The target was a STAS/SEC14 domain-containing protein, or possibly a single domain of one. Its binding site was a largely helical, hydrophobic surface with a few charged and polar side chains, and the starting design was a 76-residue minibinder that laid two helices across it.

Target sequence: MLTIIPDLPDHIFGVRASGEVTKDDLQQVLLPGLEKQSEQYKEIYYLLVLETDVQNFTAGAWIQDLIAGIKHLTEWKKIAIVTDQQAVEKFTDIFSYISPGEAKGYKLSELPIAIGWLSHKA

Starting binder sequence: SEEAERIIEDFIDESIEELEELGEELEEEEERLKEEGEDPEERRKRFFEIYIDLPHYFTDTYKKALKKKKEAEEQQ

This is the structural model for those sequences.
């Protein structure tokens, strides 16, 4: 399940992932939210809080995540991934190689630091 | 330049089309494995490994598109 994180600075789009994350979650929550940010700001500051295991994403959810990444490829400015899981390092390394934006991993206890970093526009 | 902008747009469109086709294949495979009773943890681990590997493919293709874009801009 993806839920929108409220009370963030207007330029930041944030979601919380919990339980099973499906293709419908990405199509109904993630993709529309990113499209709105793209239309309004032409730049995307994104917060993902993973409260579930990344292996709880369905195959369709993974593909939609990649579609979202490529669809906005030139618009990513900052991505913060907040999780206690170590697998996120592979994503941030690949992202930094192909995009002019920045991607950083944070622990769940570091959520305020992640929001602070996203709040400073690059 | 118009040609340079189209090169990146073409990469994006083609990549999304490929991912949509792959997504349909993986969803069918996921359903088949569920019906066969494969352990959910092993199934999800397999699909996560595919997800991790795919960006390498698109990274190389994207760099080729960027090189073509730069060449088009220099010929203007």
């Amino acid at each position: 399940m993806l839920t929108i994180i409220p009370d963030l600075p207007d330029h930041i789009f944030g979601v919380r992932a919990s339980g099973e994350v499906t293709k419908d979650d990405l199509q109904q929550v993630l993709l529309p939210g990113l499209e709105k940010q793209s239309e309004q700001y032409k730049e995307i500051y994104y917060l993902l809080v993973l409260e579930t295991d990344v292996q709880n994403f369905t195959a369709g959810a993974w593909i939609q995540d990649l579609i979202a990444g490529i669809k906005h490829l030139t618009e990513w400015k900052k991505i913060a991934i907040v999780t206690d899981q170590q697998a996120v390092e592979k994503f941030t390394d690949i992202f930094s190689y192909i995009s002019p934006g920045e991607a950083k991993g944070y622990k769940l206890s570091e959520l305020p630091i992640a929001i602070g970093w996203l709040s400073h526009k690059a | 330049s118009e040609e340079a902008e189209r090169i990146i747009e073409d990469f994006i469109d083609e990549s999304i089309e490929e991912l949509e086709e792959l997504g349909e294949e993986l969803e069918e495979e996921e359903e088949r494995l569920k019906e066969e009773g494969e352990d959910p943890e092993e199934r999800r681990k397999r699909f996560f490994e595919i997800y991790i590997d795919l960006p390498h493919y698109f990274t190389d293709t994207y760099k080729k598109a960027l090189k073509k874009k730069k060449e088009a801009e220099e010929q203007q």

All structures and effects were computed rather than measured, with each outcome drawn from a comparison of modelled interfaces. Each variant was built on and judged against the reference, meaning the best design up to that point. Residues belong to the binder unless marked as the target's.

Leu19→Gln, Leu22→His and Phe48→Val were together predicted to impair binding. Both leucines had touched target Ile63, which neither polar replacement reached, and valine lost the phenylalanine's contacts with target Val54, Trp62 and Ala87. The binder also shifted, plausibly because both helices had given up hydrophobic packing. The starting design remained the reference.

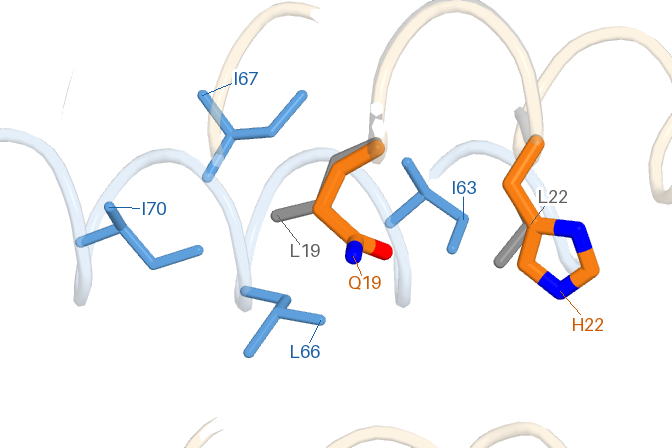
Leu19→Gln and Leu22→His, with old side chains in gray, new ones in orange, and target Ile63, Leu66, Ile67 and Ile70 in blue. Only one of the repeated predictions is pictured each time, with dashes for its possible hydrogen bonds; the text goes by what most predictions agree on, which may be fewer bonds.

Glu27→Phe with Phe58→Gln was expected to hurt badly. Glu27 had formed a salt bridge with target Lys23, while Phe58 had rested on target Ile70. The variant could not be placed reliably, so its contacts are unknown, but it had removed both a charge pair and a nonpolar contact.

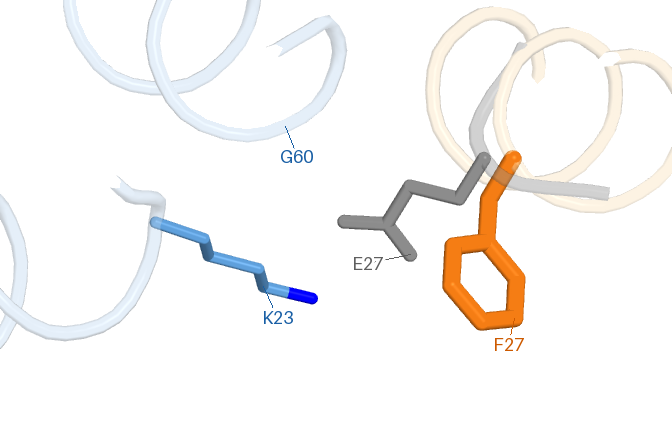
Glu27→Phe, shown with target Lys23 and Gly60.

Phe48→Ile and Lys63→Ile left predicted binding about the same and were not kept. Neither isoleucine held a steady contact, whereas Phe48 had lain against target Val54, Trp62 and Ala87, and Lys63 had hydrogen-bonded to target Tyr97. Those interactions may have been dispensable, or offset by new packing elsewhere.

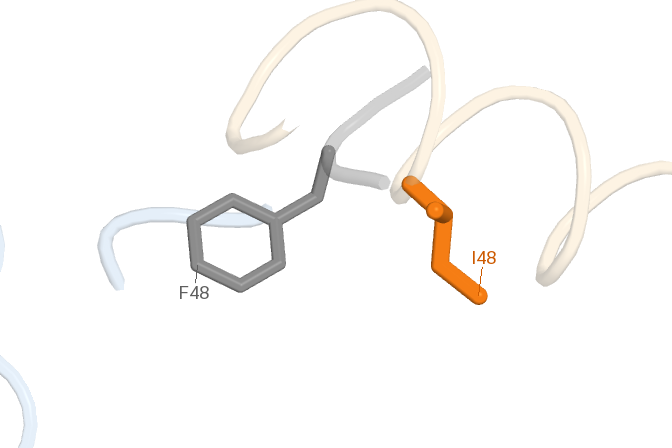
Phe48→Ile, with the old binder overlaid on the new pose and no target residue near enough to draw.

A variant carrying Arg44→Thr, Tyr51→Met and Ile52→Trp was predicted to impair binding. Threonine gave up the arginine's salt bridge to target Glu20. Methionine kept neither the tyrosine's packing against target Trp62 and Leu66 nor its hydrogen bond to target Asp65. The bulkier Trp52 merely retained contact with target Lys90, apparently too little to compensate.

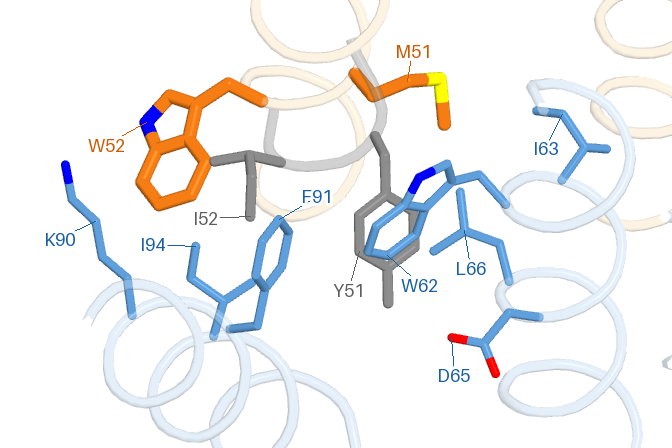
Tyr51→Met and Ile52→Trp among target Trp62, Asp65, Leu66 and Lys90.

Little change in binding was predicted for Leu19→Tyr with Thr59→Ala, so the reference stood. Tyrosine stayed on target Leu66 and Ile67 and traded target Ile63 for Ile70, while alanine still reached target Tyr97. Position 19 thus seemed able to accept another large side chain that covered the hydrophobic surface.

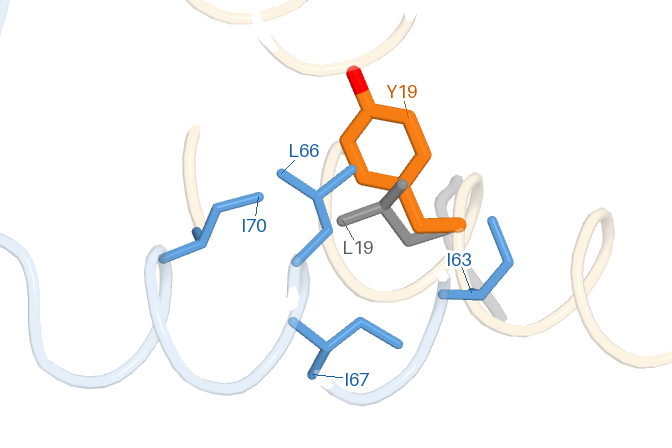
Leu19→Tyr beside target Ile63, Leu66, Ile67 and Ile70.

Ser15→Tyr and Phe58→Asn were predicted to impair binding severely. Tyrosine touched target Ile70 as serine had, but the small, polar Asn58 lost that residue, as did Ile12. Both variants with a polar amide at position 58 fared very poorly, suggesting that target Ile70 needs nonpolar cover, although neither isolated the mutation.

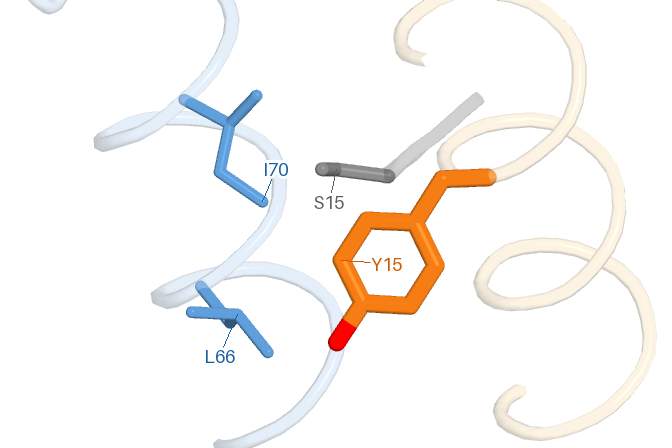
Ser15→Tyr near target Leu66 and Ile70.

Combining Leu19→Gly, Glu30→Ala and Tyr51→Ala was also expected to hurt greatly. The original side chains had covered target Trp62, Ile63, Leu66 and Ile67 and made hydrogen bonds to target Asp65 and the backbone of target Ala59. No trustworthy bound arrangement emerged. Besides stripping away packing, the flexible glycine may have destabilized the first helix.

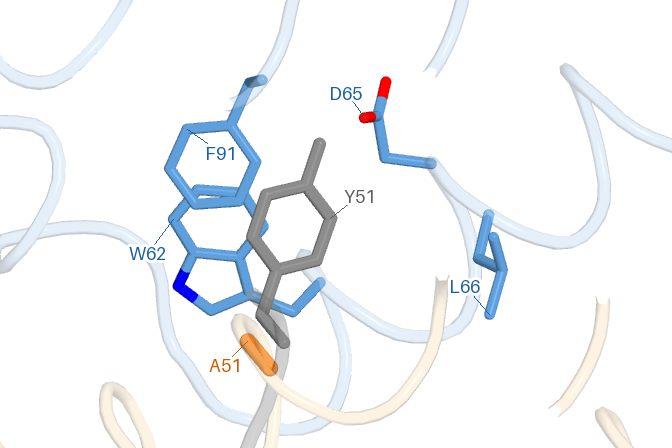
Tyr51→Ala, shown with target Trp62, Asp65, Leu66 and Phe91.

Tyr51→Phe, Lys69→Arg and Gln75→Glu were predicted to be roughly neutral and were set aside. Lacking a hydroxyl, Phe51 lost the hydrogen bond to target Asp65 and settled against target Ala59, Trp62 and Ile63. Positions 69 and 75 stayed off the interface, so that hydrogen bond appeared to be replaceable.

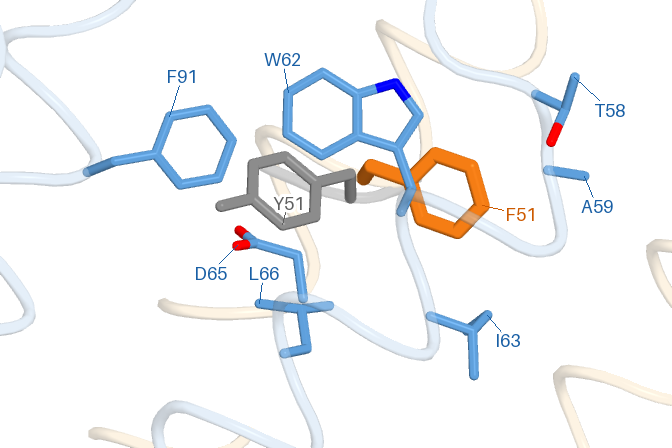
Tyr51→Phe among target Ala59, Trp62, Ile63 and Asp65.

Glu9→Pro, Phe47→Ile and Pro55→Arg were predicted to improve binding, and all three entered the reference. Arg55 kept the proline's packing against target Ile94 and added a hydrogen bond to that residue's backbone. Ile47 preserved the contact with target Ala59, and position 9 had no steady partner before or after. The long, hydrogen-donating arginine is the likeliest contributor, though it was not tested alone.

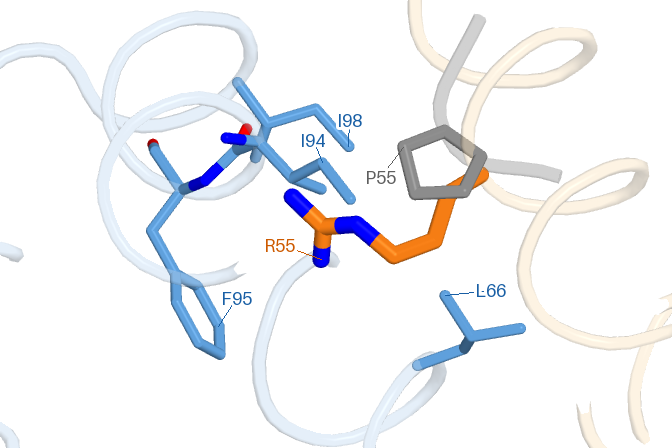
Pro55→Arg beside target Leu66, Ile94, Phe95 and Ile98.

Against this new reference, Glu30→Asp with Lys45→Tyr was expected to hurt. The shorter aspartate lost a faint contact with target Ala59, while tyrosine only grazed target Gln55, as lysine had. Arg55 even gained a salt bridge to target Asp65, so the contacts do not readily explain the decline.

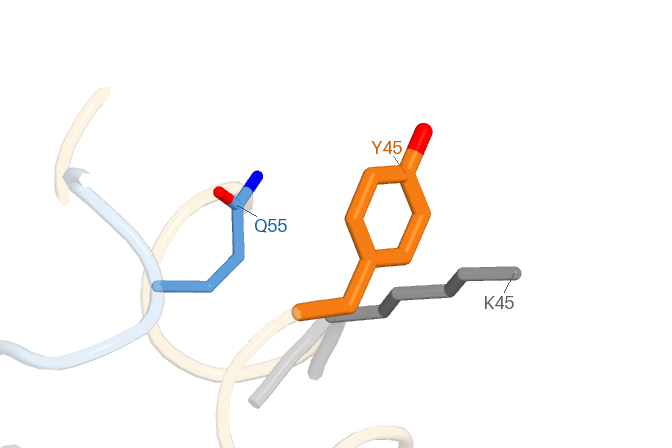
Lys45→Tyr next to target Gln55.

Leu22→Ser and Arg44→Leu made no clear difference to predicted binding and were not carried forward. Leu22 had only brushed target Ile63, leaving serine little to lose. Leucine met target Gln55 just as arginine had, suggesting that this contact did not require a positive charge.

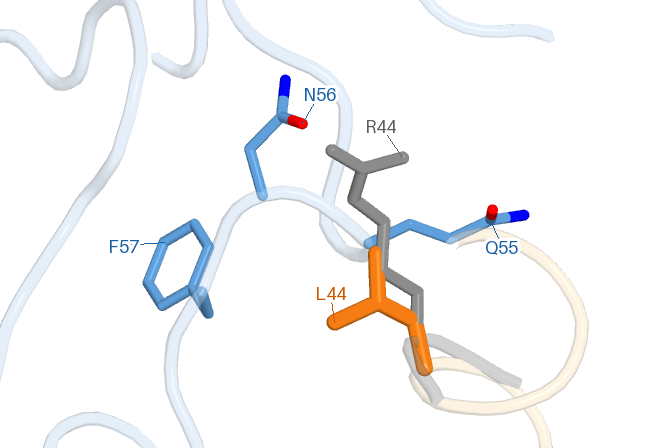
Arg44→Leu near target Gln55, Asn56 and Phe57.

The pair Ser15→Glu and Ile16→Val was predicted to impair binding. Position 15 still touched target Ile70, and valine kept target Ile67 and Lys71 while adding Ile70. Elsewhere, however, Leu19 lost target Ile63 and Leu54 lost target Leu66. That looser packing, or the cost of placing a carboxylate against a hydrophobic side chain, could account for the result.

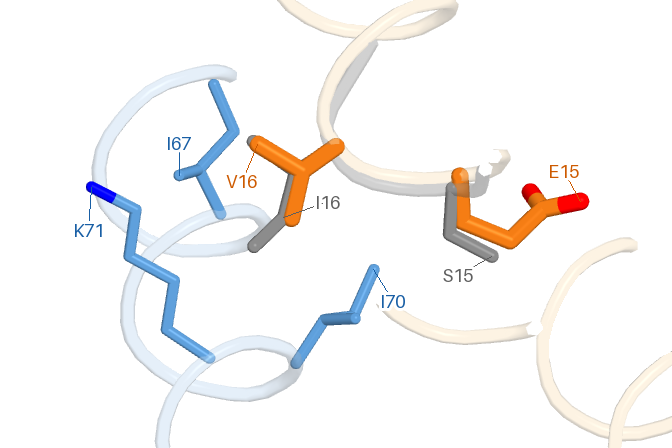
Ser15→Glu and Ile16→Val beside target Ile67, Ile70 and Lys71.

With Glu30→Asn and Lys63→Leu, binding was expected to stay much the same, and the reference was retained. Asparagine skimmed target Ala59 as glutamate had, and position 63 had no lasting contact in either design. Neither mutation disturbed much of the interface.

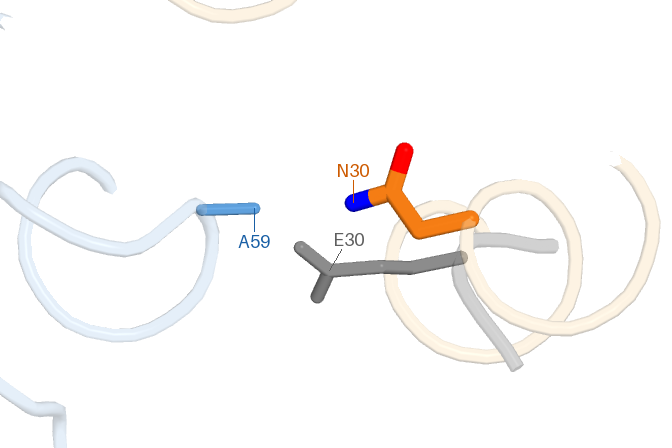
Glu30→Asn next to target Ala59.

Ile8→Ser, Ile12→Val and Glu27→Lys were predicted to impair binding sharply. The smaller side chains at positions 8 and 12 no longer reached target Leu73, and Phe11 lost it too. Reversing the charge at position 27 removed the salt bridge to target Lys23 and may have introduced repulsion. Either loss could have dominated.

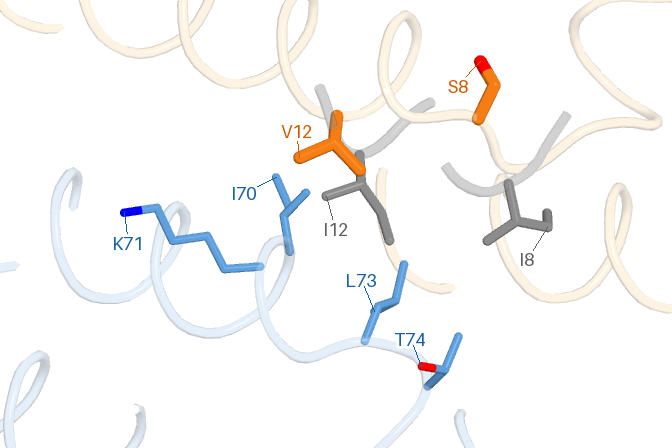
Ile8→Ser and Ile12→Val, shown with target Ile70, Lys71, Leu73 and Thr74.

Tyr51→Gly with Thr59→Ser was expected to help, and both mutations joined the reference. Glycine gave up the tyrosine's contacts with target Trp62 and Asp65 and scarcely reached target Leu66, while serine had a lighter hold than threonine on target Ile98. Meanwhile, Leu26 and Glu30 gained packing against target Ala59, and Glu27 against target Gly60.

Removing the ring may have let the helices seat better. Methionine and alanine at position 51 had appeared in poorer variants, but with other mutations and before Arg55 was present, so any benefit probably depended on context.

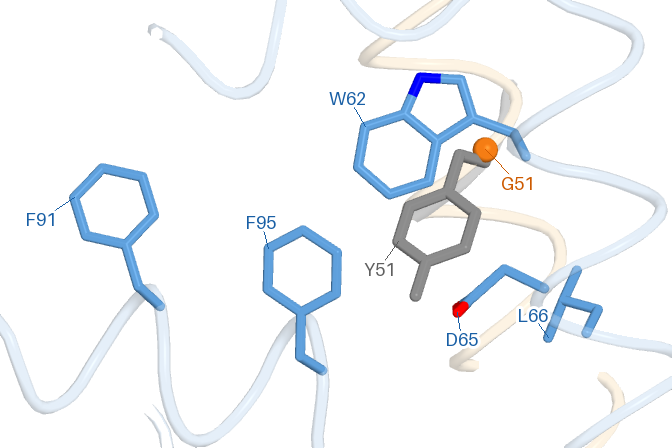
Tyr51→Gly among target Trp62, Asp65, Leu66, Phe91 and Phe95.

Leu26→Val, Glu30→Gln and Arg44→Pro were predicted to impair binding relative to the updated reference. All three positions kept their packing partners, but glutamine lost the hydrogen bond to the backbone of target Ala59, and Glu27 lost its salt bridge to target Lys23. These polar losses may explain the outcome, and proline could also have strained the second helix.

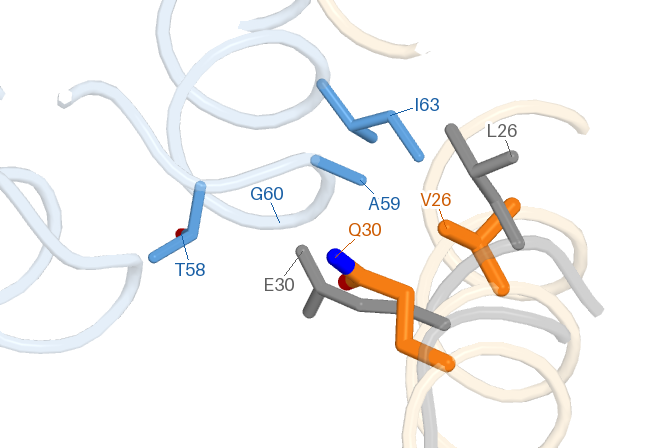
Leu26→Val and Glu30→Gln near target Thr58, Ala59, Gly60 and Ile63.

Phe11→Tyr and Ser59→Ile were expected neither to help nor to hurt, and were not adopted. Tyrosine preserved the ring's contact with target Leu73. Isoleucine lay against target Tyr97 and Ile98, where serine had only grazed the latter, a reminder that extra contact need not yield a better design.

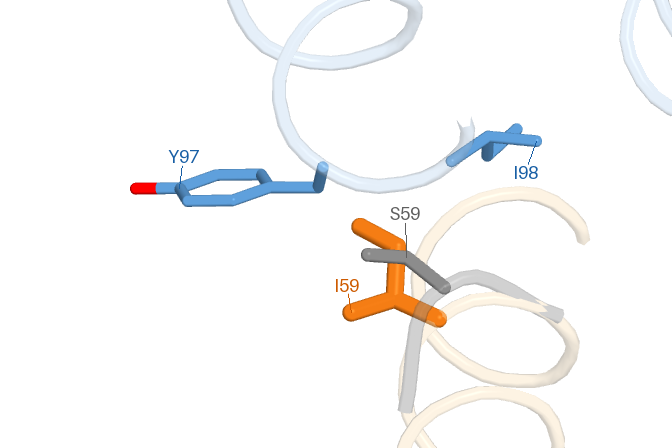
Ser59→Ile beside target Tyr97 and Ile98.

Arg44→Leu paired with Ser59→Leu was predicted to impair binding. Leu44 retained target Gln55 and Leu59 met target Ile98 more fully than serine, so the contacts offer no clear cause. Arg44→Leu had been tolerated in an earlier background, which points tentatively to Leu59.

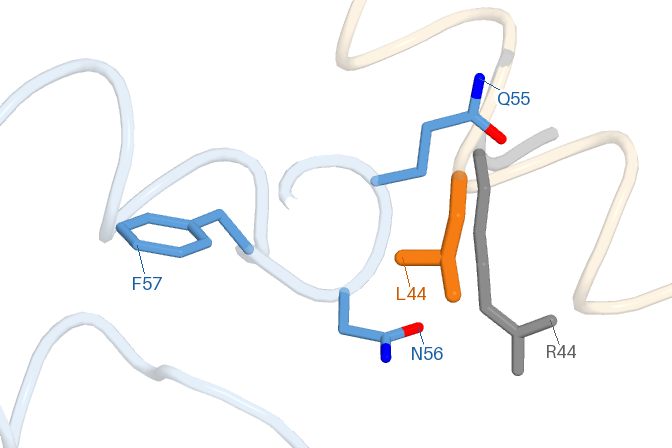
Arg44→Leu, shown with target Gln55, Asn56 and Phe57.

Phe11→Tyr, Ile12→Leu and Arg44→Glu were expected to hurt substantially. Positions 11 and 12 both lost target Leu73, Leu12 only brushed target Ile70 and Lys71, and Glu44 made just glancing contact with target Gln55 and Ala87. The salt bridge from Glu27 to target Lys23 also disappeared. Since Tyr11 had been tolerated before, the altered branching at position 12 or the reversed charge at position 44 seems more likely to be responsible.

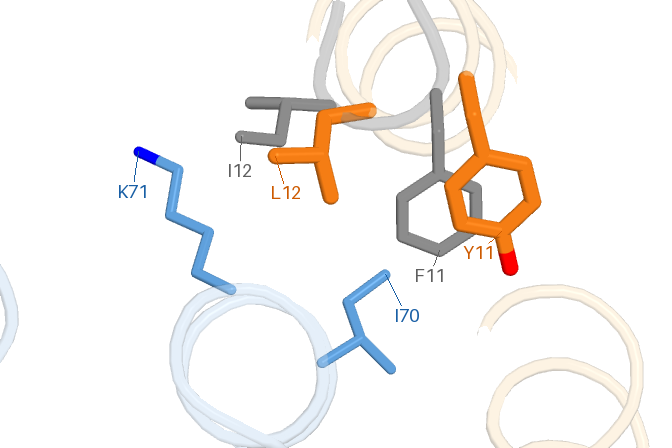
Phe11→Tyr and Ile12→Leu near target Ile70 and Lys71, with the old binder overlaid on the new pose.

The best design overall carried Glu9→Pro, Phe47→Ile, Tyr51→Gly, Pro55→Arg and Thr59→Ser. Together these were predicted to improve binding greatly over the start, and the interface was modelled with confidence.

Final binder sequence: SEEAERIIPDFIDESIEELEELGEELEEEEERLKEEGEDPEERRKRIFEIGIDLRHYFSDTYKKALKKKKEAEEQQ

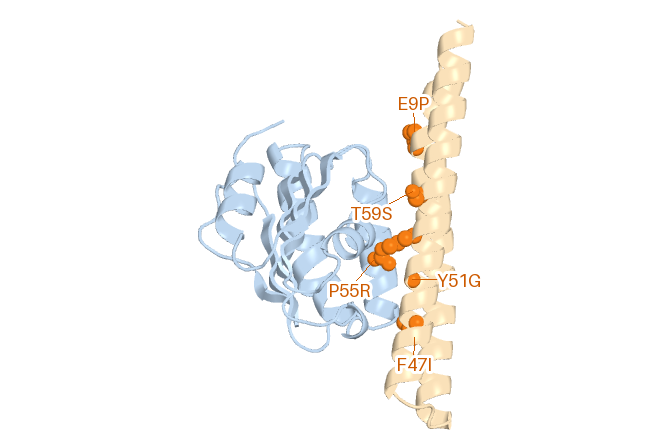
The final complex, with the target in pale blue, the binder in pale orange and side chains that differ from the start as orange spheres.

Against this target, the predictions favored a continuous nonpolar face. Phe11, Ile12 and Tyr62 covered target Leu73, while Ile12, Phe58 and the small Ser15 surrounded target Ile70. Leu19 and Leu26 spanned target Ala59, Ile63, Leu66 and Ile67, and Phe48 lay against target Val54, Trp62 and Ile94.

They also favored a few well-placed polar side chains: Glu27 paired with target Lys23, and Glu30 reached the backbone of target Ala59. With glycine one turn away at position 51, Arg55 lay along target Trp62, Leu66 and Ile94, formed a salt bridge with target Asp65 and hydrogen-bonded to the backbone of target Ile94.

Because mutations always came in groups, the warnings are inferences. The predictions argued against polar or tiny residues at position 19, polar ones at 58, reshaping Ile12, putting bulk or charge at 15, and giving up the negative charge at 27.